User: An arginine stands out on a helix of this target, a HEPN domain-containing protein from Cyanobacteriota.

The target sequence is: MNCQQQNLMSKATESLEAAKLLRDNQYFDYSVSRAYYTMFYLAEAFLEGEAKTFSSHTAVISAFGRDFAKLGKVPREFHRFLIDAQSLRQTGDYGKFQAISAYQANQQIENATKFLTFARDYFKEF

The starting nanobody is: DVQLVESGGGLVQPGGSLRLSCAASESKFSSYIMAWYRQGPGEQRELVAVILRNGDTTYADSVKGRFTISRDNAKNMVYLLMSNLRPEDTAVYYCNRLGRGPWGQGTQVTVSS

Predicted complex (target, then binder):
């Protein structure tokens, strides 16, 4: 892992810790946002190994799906987790009649935990 | 026990700016996820901004683009720069570790013409 990948892995780890604390304090919309950023930073860490730069969150998510999930380099579910997390974060950020539930926050934290665990094992080989 | 002292509040006109400060007395300040909260008259305390140990931030929708949380780990300080203030920002502002008490006395911010 290069220095930027290490930084992104550290950001992911801290984001997940924040997501759990936010959930435990019933700030579920904040929790979902931090869980999304956990997985977003992980996707960036994979893409950084390919020396690519991106101008948007959508570009990062698309590239992760194309270059890693579709090619079988990572389980396809992690791309789905990232897409679903982005959609839920946007709903929570702007949708006043759709409150984020404890169940949704828990699910996002579980998904982010699986992704982080996989990423740690993946990058150990470097 | 962590002691937290908030300061920098005051009376300001709508559209004005203030910078709040939070001094922490604990040497392990750099290991904490820090937050600003606020409580208006007769309202519940609400989370306003969060700053992670690595400097990443998250904001309430009501303050995005107007408020900036920052930290100085060498000085054990957390700041909240508030710009384009509105009457609805009137509250007592508190800093704390994310999800934890105890609470300081807070600092009053009043936005009124």
């Amino acid at each position: 892992m290069n220095c930027q990948q290490q930084n992104l892995m550290s950001k992911a780890t801290e984001s997940l810790e924040a997501a759990k604390l936010l959930r435990d304090n019933q700030y579920f919309d904040y929790s979902v946002s931090r869980a999304y950023y956990t997985m977003f930073y992980l996707a960036e860490a994979f893409l950084e190994g390919e020396a690519k730069t991106f101008s948007s969150h959508t570009a990062v998510i698309s590239a992760f799906g194309r270059d890693f999930a579709k090619l079988g380099k990572v389980p396809r579910e992690f791309h789905r987790f990232l897409i679903d997390a982005q959609s839920l974060r946007q709903t929570g950020d702007y949708g006043k009649f759709q409150a984020i539930s404890a169940y949704q926050a828990n699910q996002q934290i579980e998904n982010a935990t699986k992704f982080l665990t996989f990423a740690r094992d993946y990058f150990k080989e470097f | 026990d962590v002691q937290l002292v908030e300061s920098g509040g005051g009376l300001v006109q709508p559209g004005g700016s203030l910078r709040l400060s939070c001094a922490a007395s604990e040497s392990k300040f750099s290991s904490y996820i820090m937050a600003w909260y606020r409580q208006g008259p007769g309202e519940q305390r609400e989370l306003v901004a969060v700053i992670l140990r690595n400097g990443d931030t998250t904001y309430a929708d009501s303050v995005k683009g107007r408020f900036t949380i920052s930290r100085d780990n060498a000085k054990n300080m957390v700041y909240l720069l508030m710009s384009n203030l509105r009457p609805e920002d009137t509250a007592v502002y508190y800093c704390n570790r994310l999800g934890r008490g105890p609470w300081g006395q807070g600092t009053q911010v009043t936005v009124s013409s």

How do the two meet?

Model: That arginine, target Arg34, meets the binder's CDR2 loop, as do target Glu14, Glu17 and Tyr41. Binder CDR3 rests on target Leu21 and Leu22, and the framework on target Tyr27 and Tyr30. Numbering is sequential along each chain. All structures and binding effects here are computed, not measured. Each trial is compared with the reference, the best design so far.

User: Is predicted binding preserved, improved or reduced with asparagine in place of binder Arg53?

Model: Reduced, and the variant's pose is uncertain. Arg53, in CDR2, forms salt bridges with target Glu14 and Glu17, and also packs against Glu14 and makes a backbone hydrogen bond to it. Short, neutral asparagine cannot supply that charge pairing.

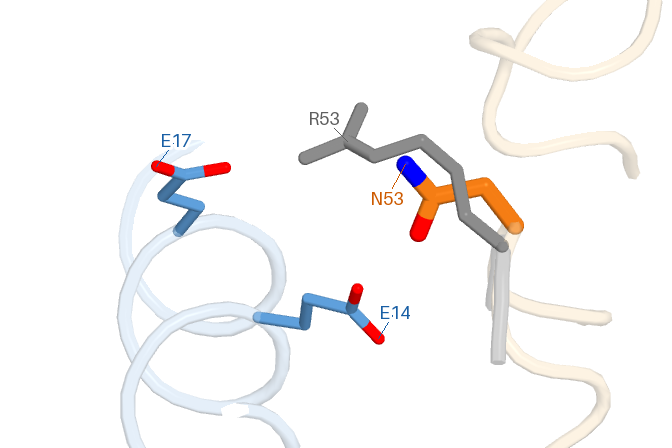
Asparagine (orange) in place of Arg53 (gray), with target Glu14 and Glu17 (blue). Throughout, dashed lines are the polar contacts of just the one model drawn; the discussion ignores those that don't recur across predictions.

User: Is binding gained or reduced with tyrosine in place of Arg53?

Model: Reduced, by prediction, with no reliable placement of the binder. Tyrosine has size but no charge, so bulk apparently cannot replace the salt bridges.

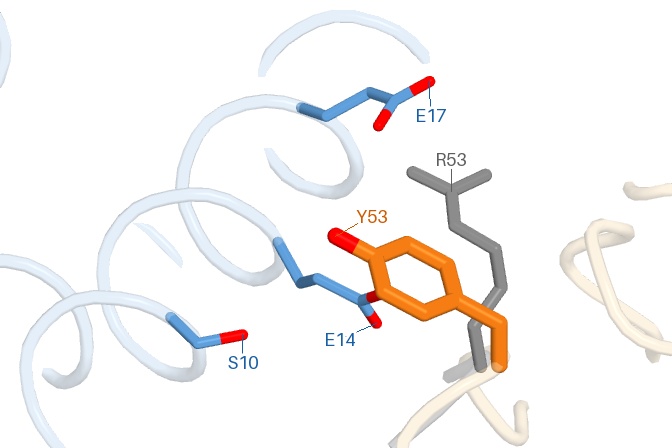
Tyrosine in place of Arg53, overlaid on the reference pose, with target Glu14 and Glu17.

User: Might arginine in place of binder Tyr59 be expected to bind more poorly?

Model: Yes, poorer binding is expected, though the pose is doubtful. Tyr59, in CDR2, only grazes target Tyr30, so its contacts don't explain the loss.

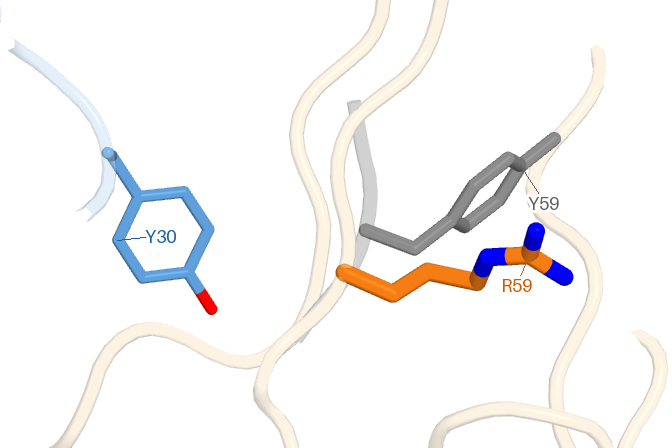
Arginine in place of Tyr59, with target Tyr30.

User: Is phenylalanine in place of binder Leu52 a neutral change?

Model: No, it's predicted to be detrimental, and no dependable pose emerges. Leu52, in CDR2, nestles against target Glu14, Ala18 and Arg34. A rigid ring may fit that space badly.

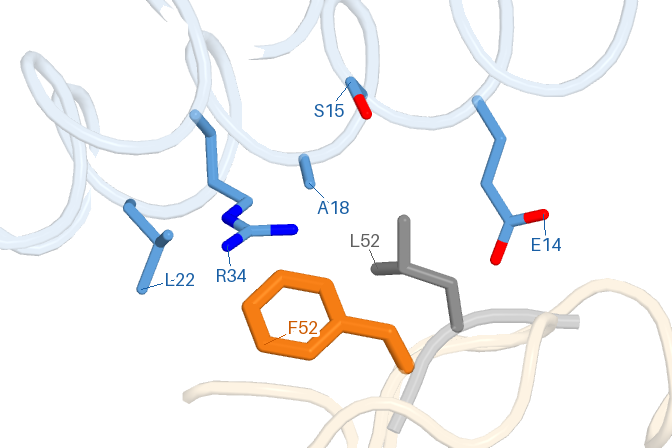
Phenylalanine in place of Leu52, with target Glu14, Ala18 and Arg34.

User: Does asparagine in place of Leu52 preserve, improve or reduce binding?

Model: It reduces predicted binding and leaves the pose unresolved. Asparagine is near leucine in size but polar, which probably suits the methyl group of target Ala18 poorly.

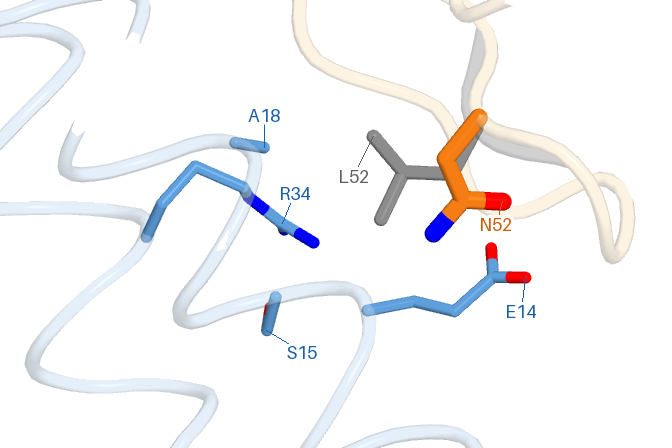
Asparagine in place of Leu52, overlaid on the reference pose, with target Glu14, Ala18 and Arg34.

User: Is binding gained or reduced with methionine in place of binder Leu98?

Model: Reduced in the model, with an uncertain pose. Leu98, in CDR3, lies against target Leu21 and Leu22. Methionine is also hydrophobic, so leucine's compact, branched shape may be what matters.

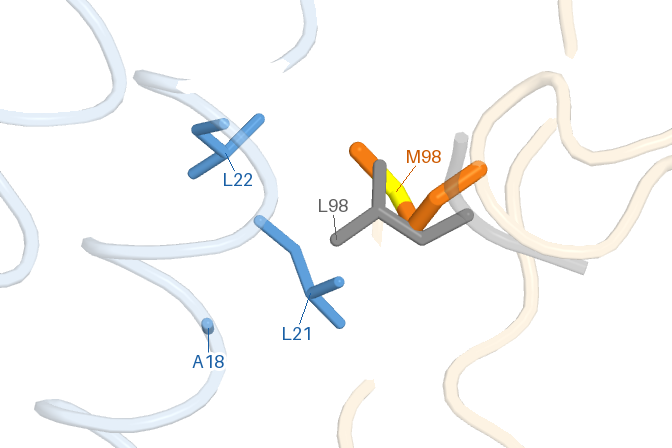
Methionine in place of Leu98, overlaid on the reference pose, with target Leu21 and Leu22.

User: Might serine in place of binder Asp56 bind more poorly?

Model: Yes, that is the prediction, although the binder isn't reliably placed. Asp56, in CDR2, forms a salt bridge with target Arg34 and a hydrogen bond with target Tyr41. Serine may be too short to span the two.

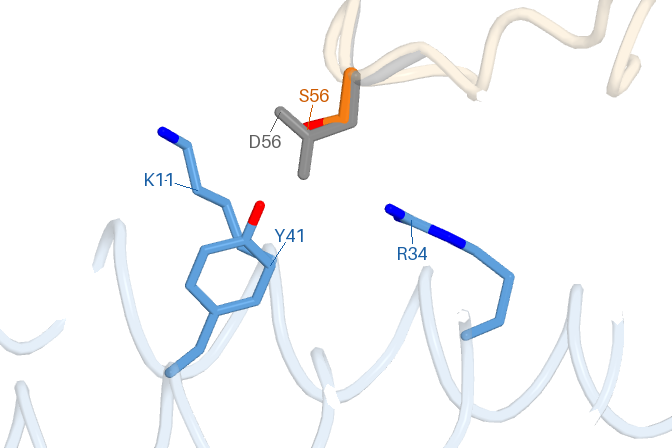
Serine in place of Asp56, overlaid on the reference pose, with target Arg34 and Tyr41.

User: Is tryptophan in place of Leu52 neutral for binding?

Model: No, it's computed to be harmful, again without a trustworthy pose. Its double ring probably crowds the spot leucine fills beside target Ala18.

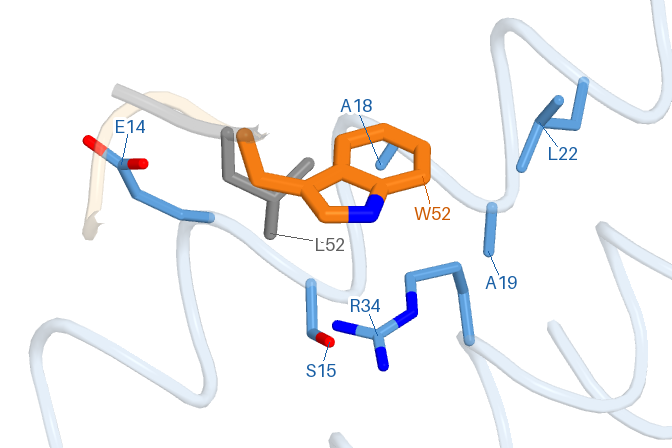
Tryptophan in place of Leu52, overlaid on the reference pose, with target Glu14, Ala18 and Arg34.

User: Is binding preserved, improved or reduced with leucine in place of binder Thr58?

Model: Predicted binding is reduced, and the pose is in doubt. Thr58, in CDR2, touches target Tyr30 and hydrogen-bonds to target Arg34. Leucine's side chain cannot hydrogen-bond, which may deprive the arginine of a polar partner.

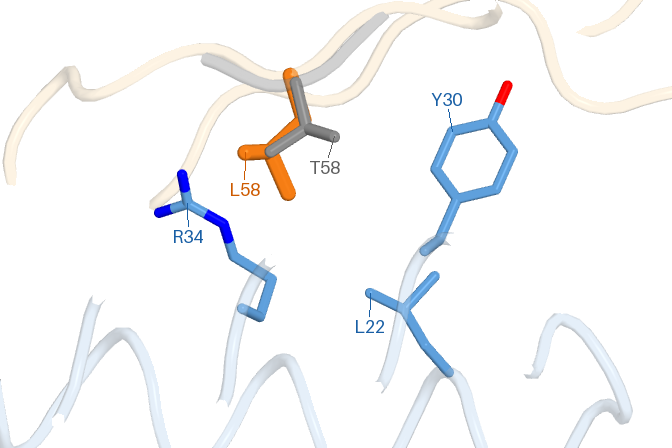
Leucine in place of Thr58, overlaid on the reference pose, with target Tyr30 and Arg34.

User: Is binding gained or reduced with glutamine in place of Asp56?

Model: Gained, by a large predicted margin. The salt bridge goes, but glutamine hydrogen-bonds to target Arg34 and Tyr41 and packs against both, while binder Thr57 gains a backbone hydrogen bond to Arg34. Taken with serine's result, this suggests that polar reach matters more than charge here. The Gln56 design becomes the reference.

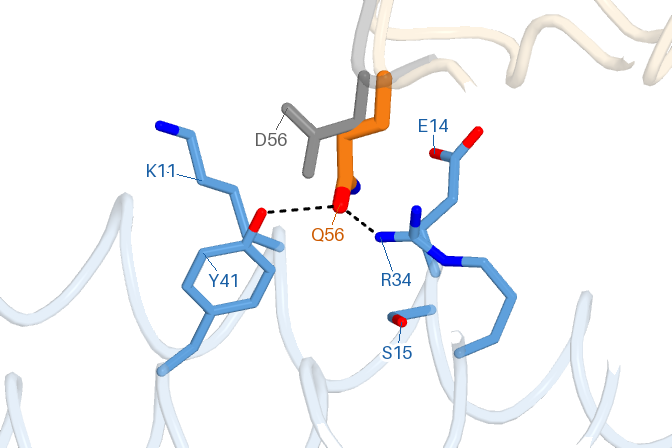
Glutamine in place of Asp56, with target Arg34 and Tyr41.

User: With Gln56 present, might phenylalanine in place of Leu52 bind more poorly?

Model: Yes, much poorer binding is expected, with no credible pose. Leu52 now rests on target Glu14 and Ala18, and the ring seems no better accommodated than before.

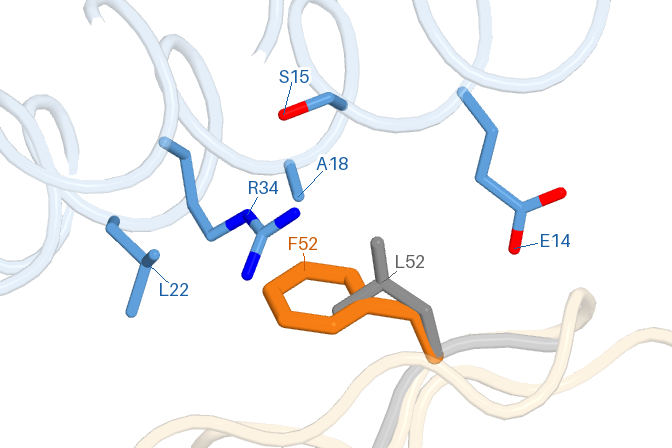
Phenylalanine in place of Leu52, overlaid on the reference pose, with target Glu14 and Ala18.

User: Is isoleucine in place of Leu52 a neutral change?

Model: No, it's predicted to be strongly detrimental. Isoleucine keeps the contact with target Glu14 but loses Ala18. It branches closer to the backbone than leucine, so this position appears to need a precise shape as well as hydrophobicity.

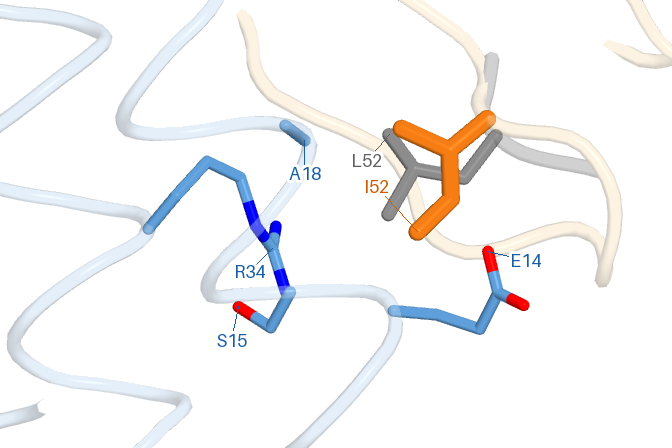
Isoleucine in place of Leu52, with target Glu14 and Ala18.

User: Is binding preserved, improved or reduced with lysine in place of Arg53?

Model: Preserved, by prediction. Lysine keeps the salt bridge to target Glu17. It loses the one to target Glu14 but still packs there and adds a backbone hydrogen bond, and binder Asn54 gains a hydrogen bond to Glu14 too. Either long, positive side chain seems to serve. The reference keeps Arg53.

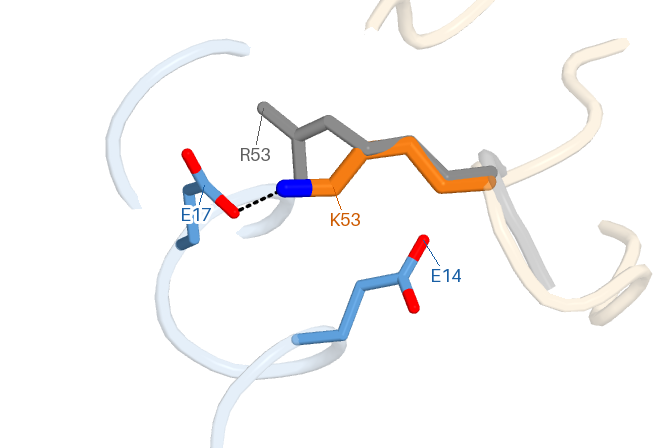
Lysine in place of Arg53, with target Glu14 and Glu17.

User: Is binding gained or reduced with valine in place of Tyr59?

Model: Neither; it's about unchanged in the model. Valine, like tyrosine, only brushes target Tyr30. The ring looks dispensable, though arginine's earlier result warns that not every replacement is tolerated. Tyr59 stays.

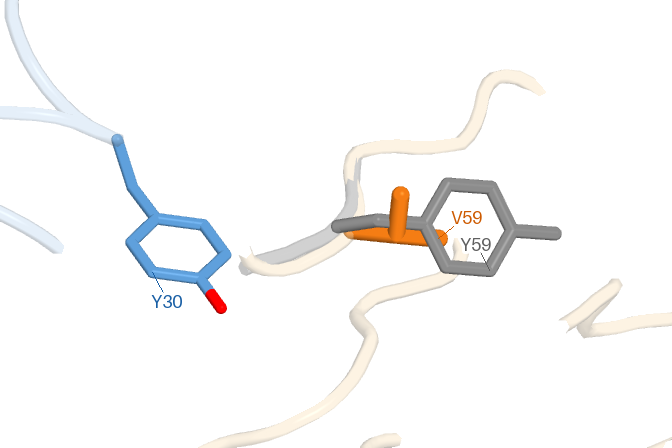
Valine in place of Tyr59, with target Tyr30.

User: Might glutamate in place of Thr58 be expected to bind more poorly?

Model: No; it's expected to bind better. Glutamate keeps the contact with target Tyr30, packs against target Arg34, turns the hydrogen bond there into a salt bridge, and hydrogen-bonds to target Ser33. Binder Gln56 gains a hydrogen bond to target Ser15, while binder Thr57 loses its bond to Arg34. Unlike leucine, glutamate complements the arginine's charge, which plausibly explains the gain. Glu58 joins Gln56 in the reference.

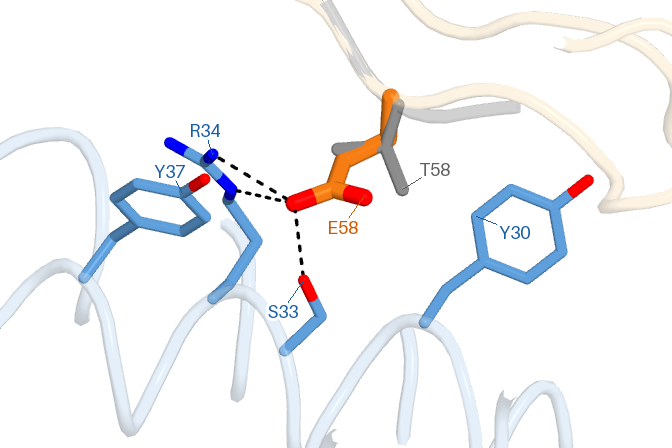
Glutamate in place of Thr58, with target Tyr30, Ser33 and Arg34.

User: Is threonine in place of Arg53 neutral as far as binding goes?

Model: No, a large loss is predicted. Threonine and binder Asn54 each hydrogen-bond to target Glu14, but the salt bridges to Glu14 and Glu17 disappear. Hydrogen bonds apparently cannot stand in for the positive charge.

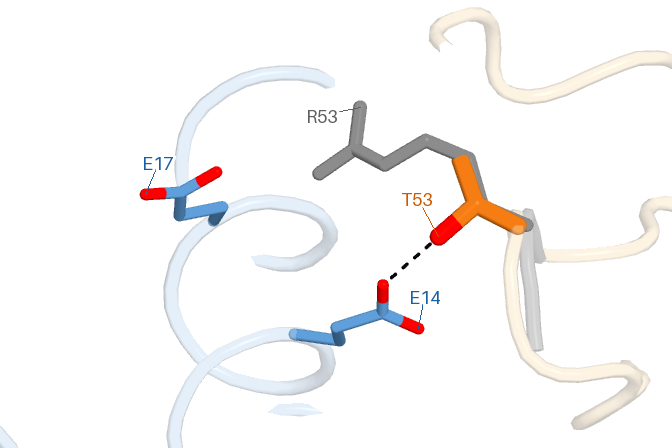
Threonine in place of Arg53, with target Glu14 and Glu17.

User: Is binding preserved, improved or reduced with aspartate in place of binder Asn54?

Model: Improved, by prediction. This CDR2 residue lies against target Glu14 before and after, and aspartate brings like charges close together. Binder Arg53 gains a backbone hydrogen bond to Glu14, while binder Gln56 loses its bond to target Ser15 and binder Glu58 stops packing against target Arg34. These contacts don't clearly explain the improvement. Asp54 is carried forward.

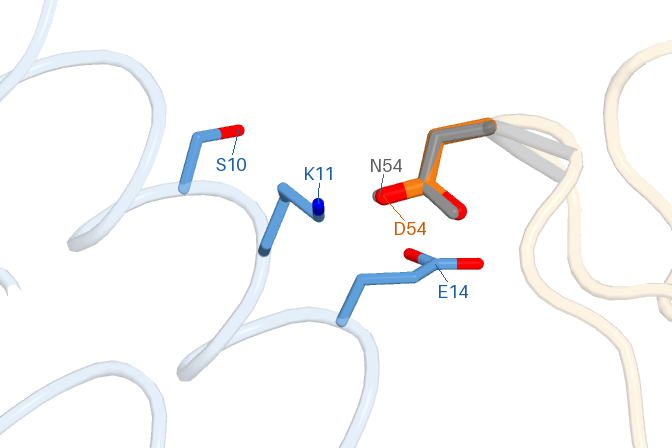
Aspartate in place of Asn54, with target Lys11 and Glu14.

User: Which design is best overall?

Model: The one with the Asp54, Gln56 and Glu58 substitutions. It is predicted to bind far better than the start, and its modelled interface is confident.

Its sequence is: DVQLVESGGGLVQPGGSLRLSCAASESKFSSYIMAWYRQGPGEQRELVAVILRDGQTEYADSVKGRFTISRDNAKNMVYLLMSNLRPEDTAVYYCNRLGRGPWGQGTQVTVSS

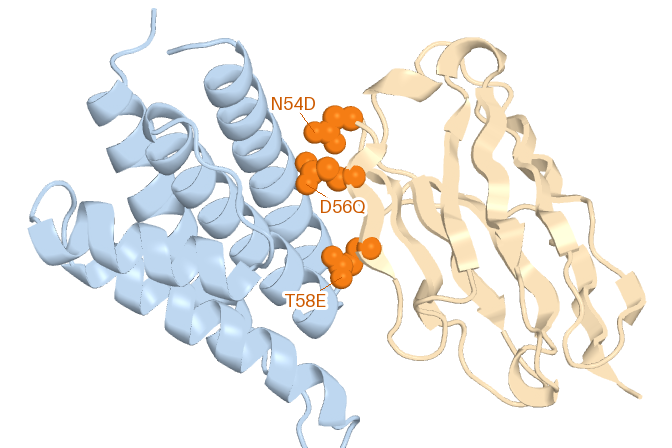
The final complex, with the target pale blue, the binder pale orange and the changed side chains as orange spheres.

User: What does this target want from a binder?

Model: The predictions favor long polar side chains around target Arg34: glutamine at binder position 56, which also reaches target Tyr41 and Lys11, and glutamate at 58 for a salt bridge. They favor arginine or lysine at 53, facing target Glu14 and Glu17, and aspartate over asparagine at 54, for unclear reasons.

Leucine is preferred at 52, against target Ala18, and at 98, against target Leu21, Leu22 and Tyr27. Binder Ile33, Leu47, Val50 and Ala60 add contacts with target Ala18, Tyr27 or Tyr30, but are untested.

The predictions argue against neutral residues at 53, rings, asparagine or isoleucine at 52, serine at 56, leucine at 58, arginine at 59 and methionine at 98.